Engineer: The target is a cation transporter from Enterobacterales, or possibly one domain of it: MESEELSGLMMLRRFVTVEHHIPGRIRLRFTNRLIPSLGKGKLEKLEALCHPDNTLRSYSLNTHTGSLLLEYDAKQINPAVLTQLFGADDIAAQHALEQLVQSLSPSS

The starting design is a 65-residue minibinder: NADDILRQLGKLFLYSAGDNIEEFTIPELQTMIRFIKSLIRHDPENEELKRILKKFKKSLKKAQS

Structure prediction before any mutation:
């Protein structure tokens, strides 16, 4: 993971909060700076990024509430680490991002 | 692989952010531009990323003028 990508994710995560989270299903609410205004065409392009065979299985964007529901494989992504990644503590979120990179990488 | 998963998540947020660019400060715009360029290096045929990059660059120039 390149440092520019880590910095970008660390900035973007600050614009969402966890509304609800159970293993395999997280609902994120965009706060004030990223309220989505996506039309049908953009939603179709976003849906093509998720696939049932991927660790990110599906998403559902509600533009009226500004919320994003993500479905993911809880065996591949630790739910507790996701909670930290999108939490208010920047230091904990940085550690969570690093844990995700390490835990999903093939290593000895 | 972790990098692919985190890159896909970044793209989902970027596609949402693309309609709210005027809410970003100059340092935030610079961070986003570097992020988008890195995503394009790993997905060079993604036209939507290129459109988003152009929007952020235009907004940065406007904010600096």
């Amino acid at each position: 993971m390149e440092s520019e990508e880590l910095s970008g994710l660390m900035m973007l995560r600050r614009f969402v909060t966890v509304e609800h989270h159970i293993p395999g299903r997280i609902r994120l609410r965009f706060t004030n700076r990223l309220i989505p205004s996506l039309g049908k065409g953009k939603l179709e392009k976003l849906e093509a990024l998720c696939h049932p065979d991927n660790t990110l299985r599906s998403y559902s964007l509600n533009t009226h509430t500004g919320s994003l529901l993500l479905e993911y494989d809880a065996k591949q992504i630790n739910p507790a680490v996701l909670t930290q990644l999108f939490g208010a503590d920047d230091i904990a979120a940085q550690h969570a991002l690093e844990q995700l990179v390490q835990s999903l990488s093939p290593s000895s | 692989n972790a990098d692919d998963i985190l890159r896909q998540l970044g793209k989902l947020f970027l596609y949402s952010a693309g309609d709210n660019i005027e809410e970003f400060t100059i340092p935030e715009l610079q961070t986003m531009i570097r992020f988008i360029k890195s995503l394009i290096r790993h997905d060079p045929e993604n036209e939507e990323l290129k459109r988003i990059l152009k929007k952020f660059k235009k907004s940065l120039k406007k904010a600096q003028s």

What is the site like?

Analyst: The binder's first two helices cover a hydrophobic surface that includes target Met11, Leu12, Phe15 and Phe30, edged by charges such as Glu2 and Glu5. All structures and binding changes here are computed predictions, with no laboratory measurement behind them.

Engineer: How does the mutant with p.Leu12Lys and p.Glu28Gln fare?

Analyst: It is predicted to be harmful. In helix 1, binder Leu12 rests against target Leu46, whereas lysine meets Leu43. In helix 2, Gln28 keeps target Met11 but loses the salt bridge to Arg33. Either change could be responsible.

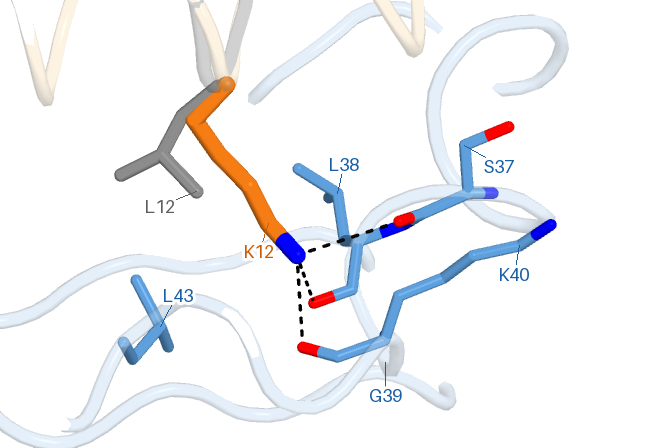
Binder p.Leu12Lys is shown near target Leu38 and Leu43, with the old side chain gray, the new one orange and target residues blue. Dashes in these pictures mark polar contacts in a single prediction; a bond that most other predictions lack is treated as absent in the text.

Engineer: What about p.Arg7His with p.Glu48Arg?

Analyst: The pair looks harmless, but a tie is not carried forward. His7 trades a salt bridge to target Glu5 for a hydrogen bond, while Arg48, in helix 3, brings a like charge near target Lys42.

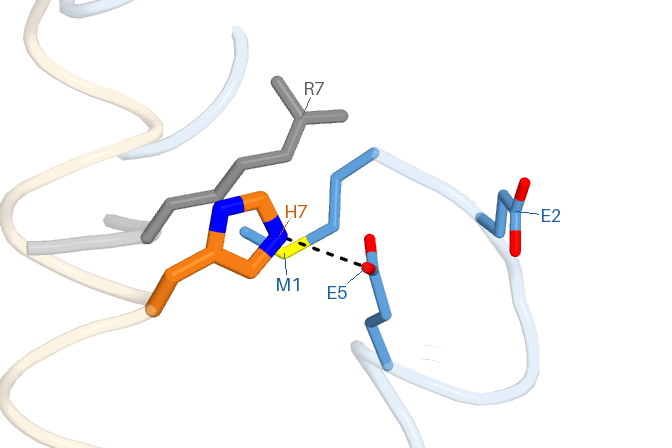
Binder p.Arg7His appears with target Met1, Glu2 and Glu5.

Engineer: And p.Ser16Asn with p.Glu28Lys?

Analyst: Harmless in the prediction, and not kept. Asn16 still contacts target Phe30, and Lys28 target Met11. Losing the salt bridge is tolerated here, which suggests the earlier harm came from putting binder Lys12 among leucines.

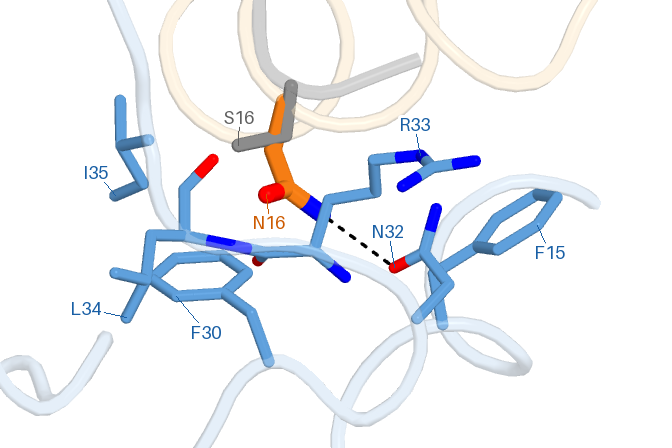
Binder p.Ser16Asn sits near target Phe30 and Asn32.

Engineer: What does p.Ala2Met do?

Analyst: This mutation is predicted to be helpful, giving the current lead. At the start of helix 1, alanine touches target Val101 and Leu104; methionine reaches Ile77 and Leu100 instead. Its length probably suits that hydrophobic patch.

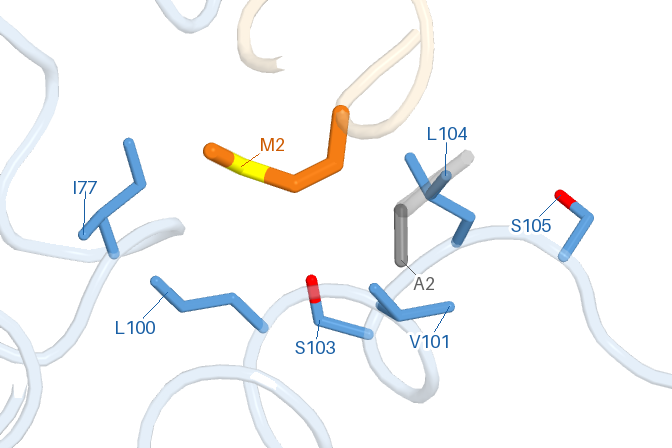
Binder p.Ala2Met is drawn with target Ile77, Leu100 and Val101.

Engineer: How about p.Phe13Met with p.Glu48Asp?

Analyst: Both are kept, as the pair comes out helpful. Met13 retains target Leu12, Val16 and Phe30 but gives up Leu28 and Phe86, while Asp48 engages target Lys42 more fully. Binder Ser16 gains a hydrogen bond to the target's Asn32 backbone. Neither mutation can take sole credit.

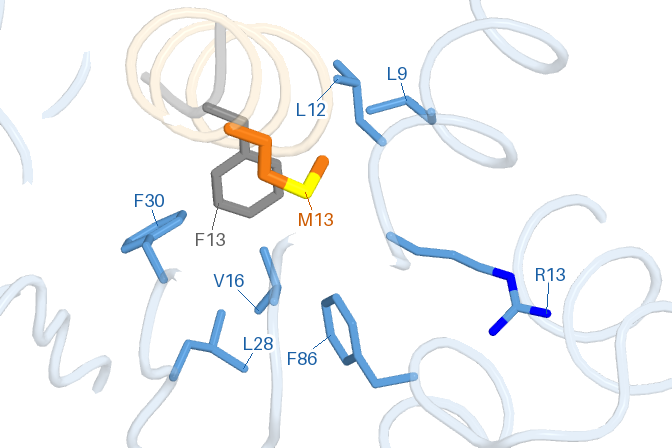
Binder p.Phe13Met lies among target Leu12, Val16 and Phe30.

Engineer: And p.Gln8Glu with p.Asp19Gln?

Analyst: Predicted to be helpful, this mutant becomes the current lead. Glu8 keeps target Lys45 and Leu46, and its charge may complement the lysine. Further along helix 1, Asp19 only grazes target Asn32, whereas the longer Gln19 rests on it and hydrogen-bonds to the Arg33 backbone.

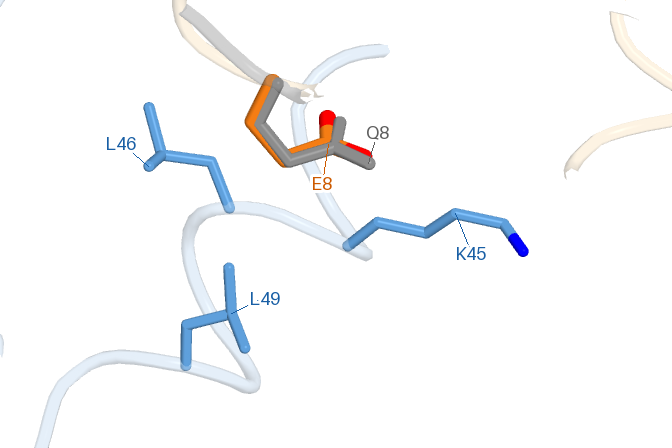
Binder p.Gln8Glu faces target Lys45, Leu46 and Leu49.

Engineer: What if p.Ser16Asn comes with p.Asp48Asn?

Analyst: That is expected to be harmless, leaving the current lead unchanged. Asn16 stays on target Phe30, and Asn48 touches target Lys42 without the salt bridge, so that charge pair seems dispensable.

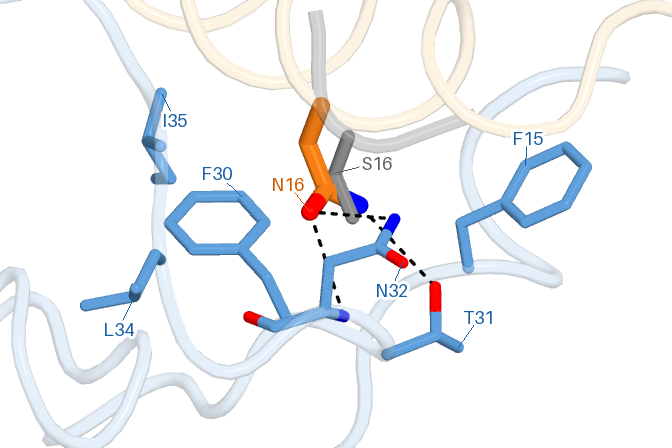
Binder p.Ser16Asn is shown beside target Phe30, Thr31 and Asn32.

Engineer: What about p.Leu6Lys, p.Ser16Gln and p.Arg41Tyr?

Analyst: Together they are predicted to be very harmful. Binder Leu6 nestles against target Met1 and Leu97, while lysine meets only Val101. Tyr41 loses arginine's salt bridges to target Glu2 and Glu4. Gln16 adds hydrogen bonds to the target backbone, but binder Met13 leaves target Phe30. Lost packing and lost charge pairing are both plausible causes.

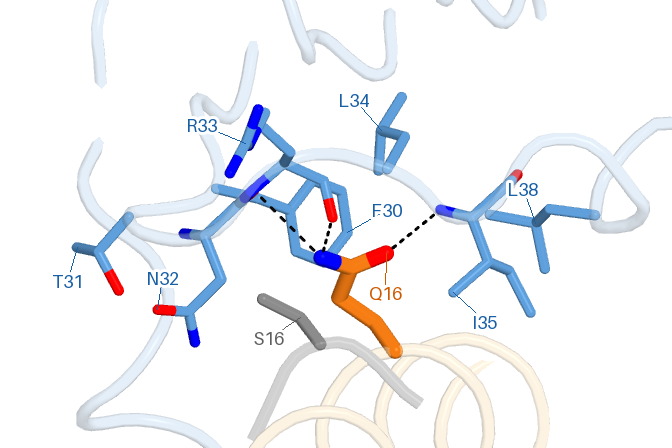
Binder p.Ser16Gln appears with target Asn32, Arg33 and Ile35.

Engineer: And p.Asp4Glu, p.Asn20Ala and p.Glu45Asp?

Analyst: The trio appears harmless and is set aside. Glu4 keeps target Leu49, Ala20 gives up a hydrogen bond to target Asn32, and binder loop position 45 has no stable contact either way.

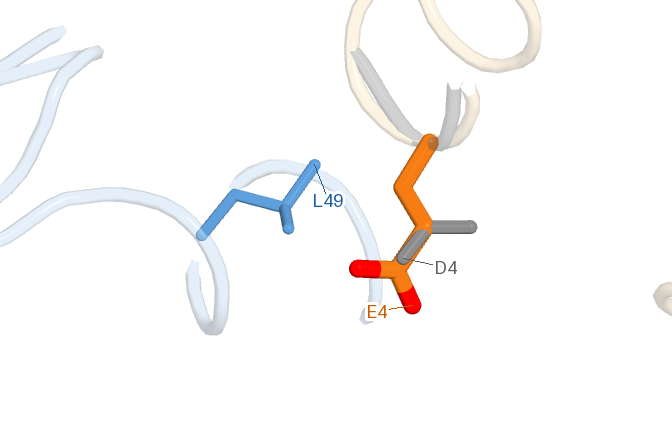
Binder p.Asp4Glu sits beside target Leu49.

Engineer: How do p.Asn1Ser and p.Gly18Val fare?

Analyst: They are predicted to be helpful and join the current lead. Ser1 just brushes target Ser105, and Val18 target Ile35, which hardly explains the result. The effect may be indirect, since binder Glu8, Met13 and Asn20 gain contacts with target Leu49, Leu9 and Phe15, respectively.

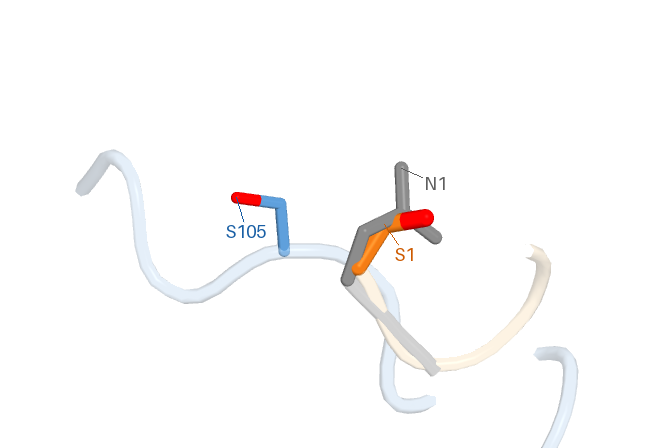
Binder p.Asn1Ser is drawn near target Ser105.

Engineer: What of p.Asp4Ile, p.Asn20Gly and p.Ile52Val?

Analyst: The prediction is harmless, so the current lead stands. Ile4 still meets target Leu49, Gly20 loses target Phe15 and the hydrogen bond to Asn32, and Val52 drops a marginal contact with target Ile35. Binder Asn20 seems replaceable.

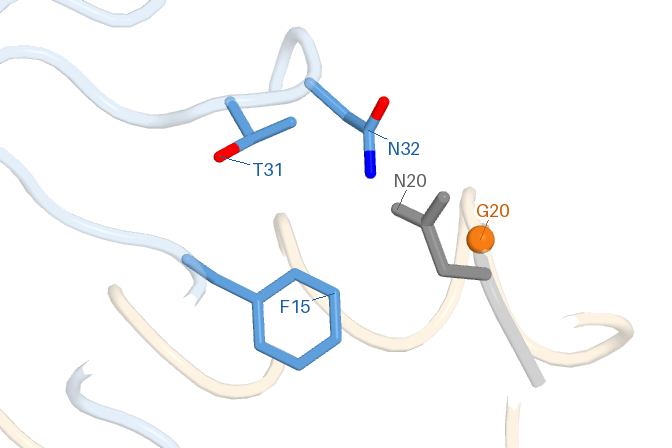
Binder p.Asn20Gly appears with target Phe15 and Asn32.

Engineer: And p.Leu14Met with p.Phe24Arg?

Analyst: This mutant is predicted to be harmful. Met14 settles against target Leu12, but in the loop after helix 1, Arg24 keeps target Phe15 and loses Met11. A charged group probably suits that nonpolar patch poorly.

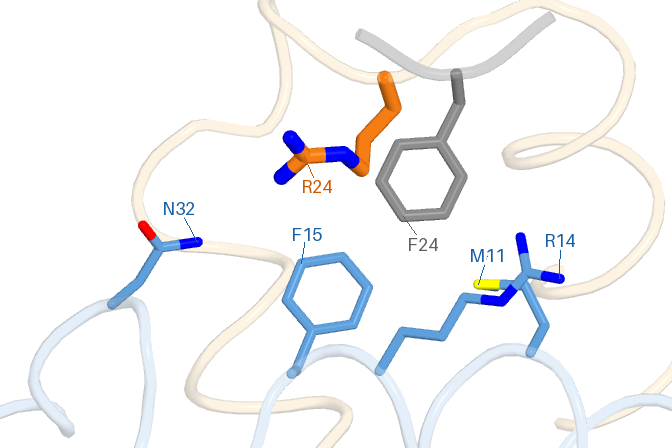
Binder p.Phe24Arg is shown with target Met11, Arg14 and Phe15.

Engineer: What happens with p.Met13Leu and p.Phe35Gln?

Analyst: They come out harmful and are dropped. Leu13 loses only target Leu9. In helix 2, binder Phe35 spans target Glu5, Gly8, Leu9 and Leu12, whereas glutamine touches just Gly8. Losing that broad ring is the likelier cause.

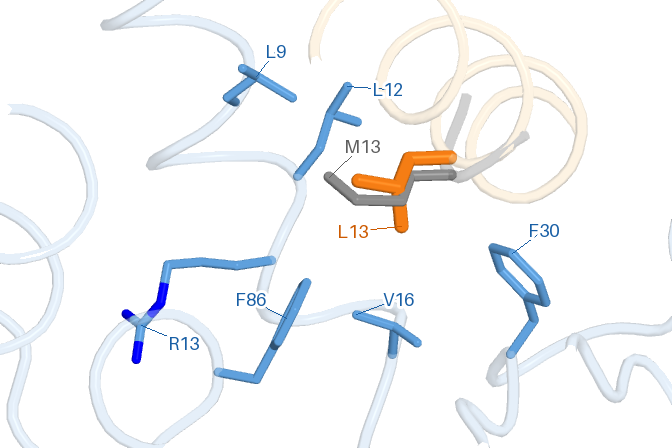
Binder p.Met13Leu lies near target Leu9, Leu12 and Phe30.

Engineer: And p.Ser59Ala alone?

Analyst: It is predicted to be harmless and is not retained. Neither side chain at this helix 3 position makes lasting contact with the target.

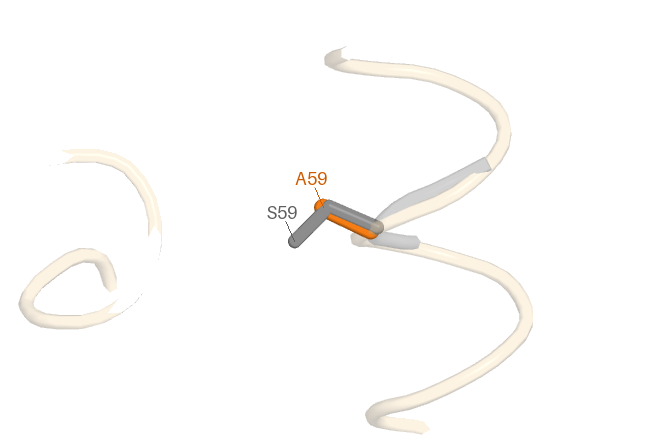
Binder p.Ser59Ala has no target residue close enough to draw.

Engineer: How about p.Asn20Ala, p.Phe24Met and p.Ser38Val?

Analyst: The combination is predicted to be helpful and becomes the current lead. Ala20 keeps target Phe15, and Met24, unlike arginine, holds both Met11 and Phe15. Val38 replaces hydrogen bonds to target Glu2 and Glu5 with packing against them. The individual contributions remain unresolved.

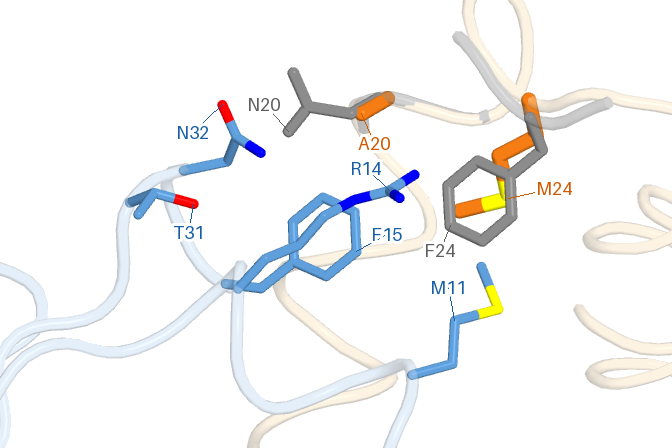
Binder p.Phe24Met and p.Asn20Ala appear with target Met11, Phe15 and Asn32.

Engineer: And p.Glu8Val with p.Ser16Ala?

Analyst: Harmful, according to the prediction. Val8 keeps target Leu46 and Leu49 but loses Lys45. Ala16 bonds to target Asn32 through its backbone but has no hydroxyl to offer. Either lost polar group could matter.

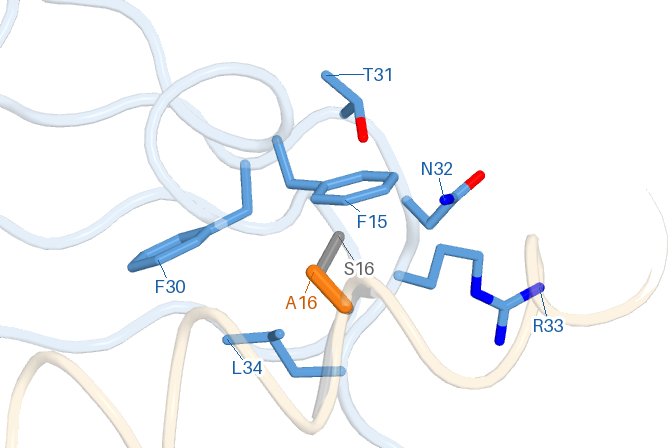
Binder p.Ser16Ala sits beside target Phe30 and Asn32.

Engineer: Which design ranks highest overall?

Analyst: The current lead, carrying p.Asn1Ser, p.Ala2Met, p.Gln8Glu, p.Phe13Met, p.Gly18Val, p.Asp19Gln, p.Asn20Ala, p.Phe24Met, p.Ser38Val and p.Glu48Asp. It ranks far above the start, with a confidently predicted interface: SMDDILRELGKLMLYSAVQAIEEMTIPELQTMIRFIKVLIRHDPENEDLKRILKKFKKSLKKAQS

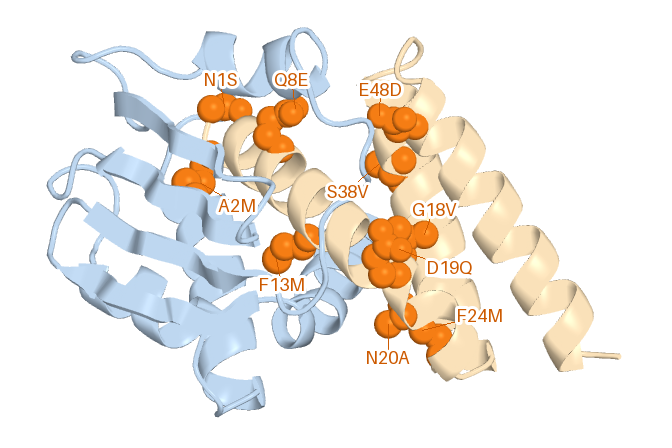
The whole complex shows the target in pale blue and the binder in pale orange, with side chains changed from the start as orange spheres.

Engineer: So what does this target want from a binder?

Analyst: The predictions favor a hydrophobic face: binder Met2 reaching target Ile77 and Leu100, leucines at binder positions 6 and 12, methionine at 13, methionine or phenylalanine at 24, and phenylalanine at 35. Around it, they favor Glu8 near target Lys45, serine or asparagine at 16 and glutamine at 19 along the target's Asn32 loop, and probably Arg41 facing target Glu2. Binder positions 4, 20, 28, 48 and 59 appear tolerant.

They argue against positive charges at binder positions 6, 12 and 24, a smaller polar residue at 35, and removing the polar groups at 8 and 16 together. Most mutations come in groups, so these preferences are largely inferred; only the benefit of Met2 is isolated.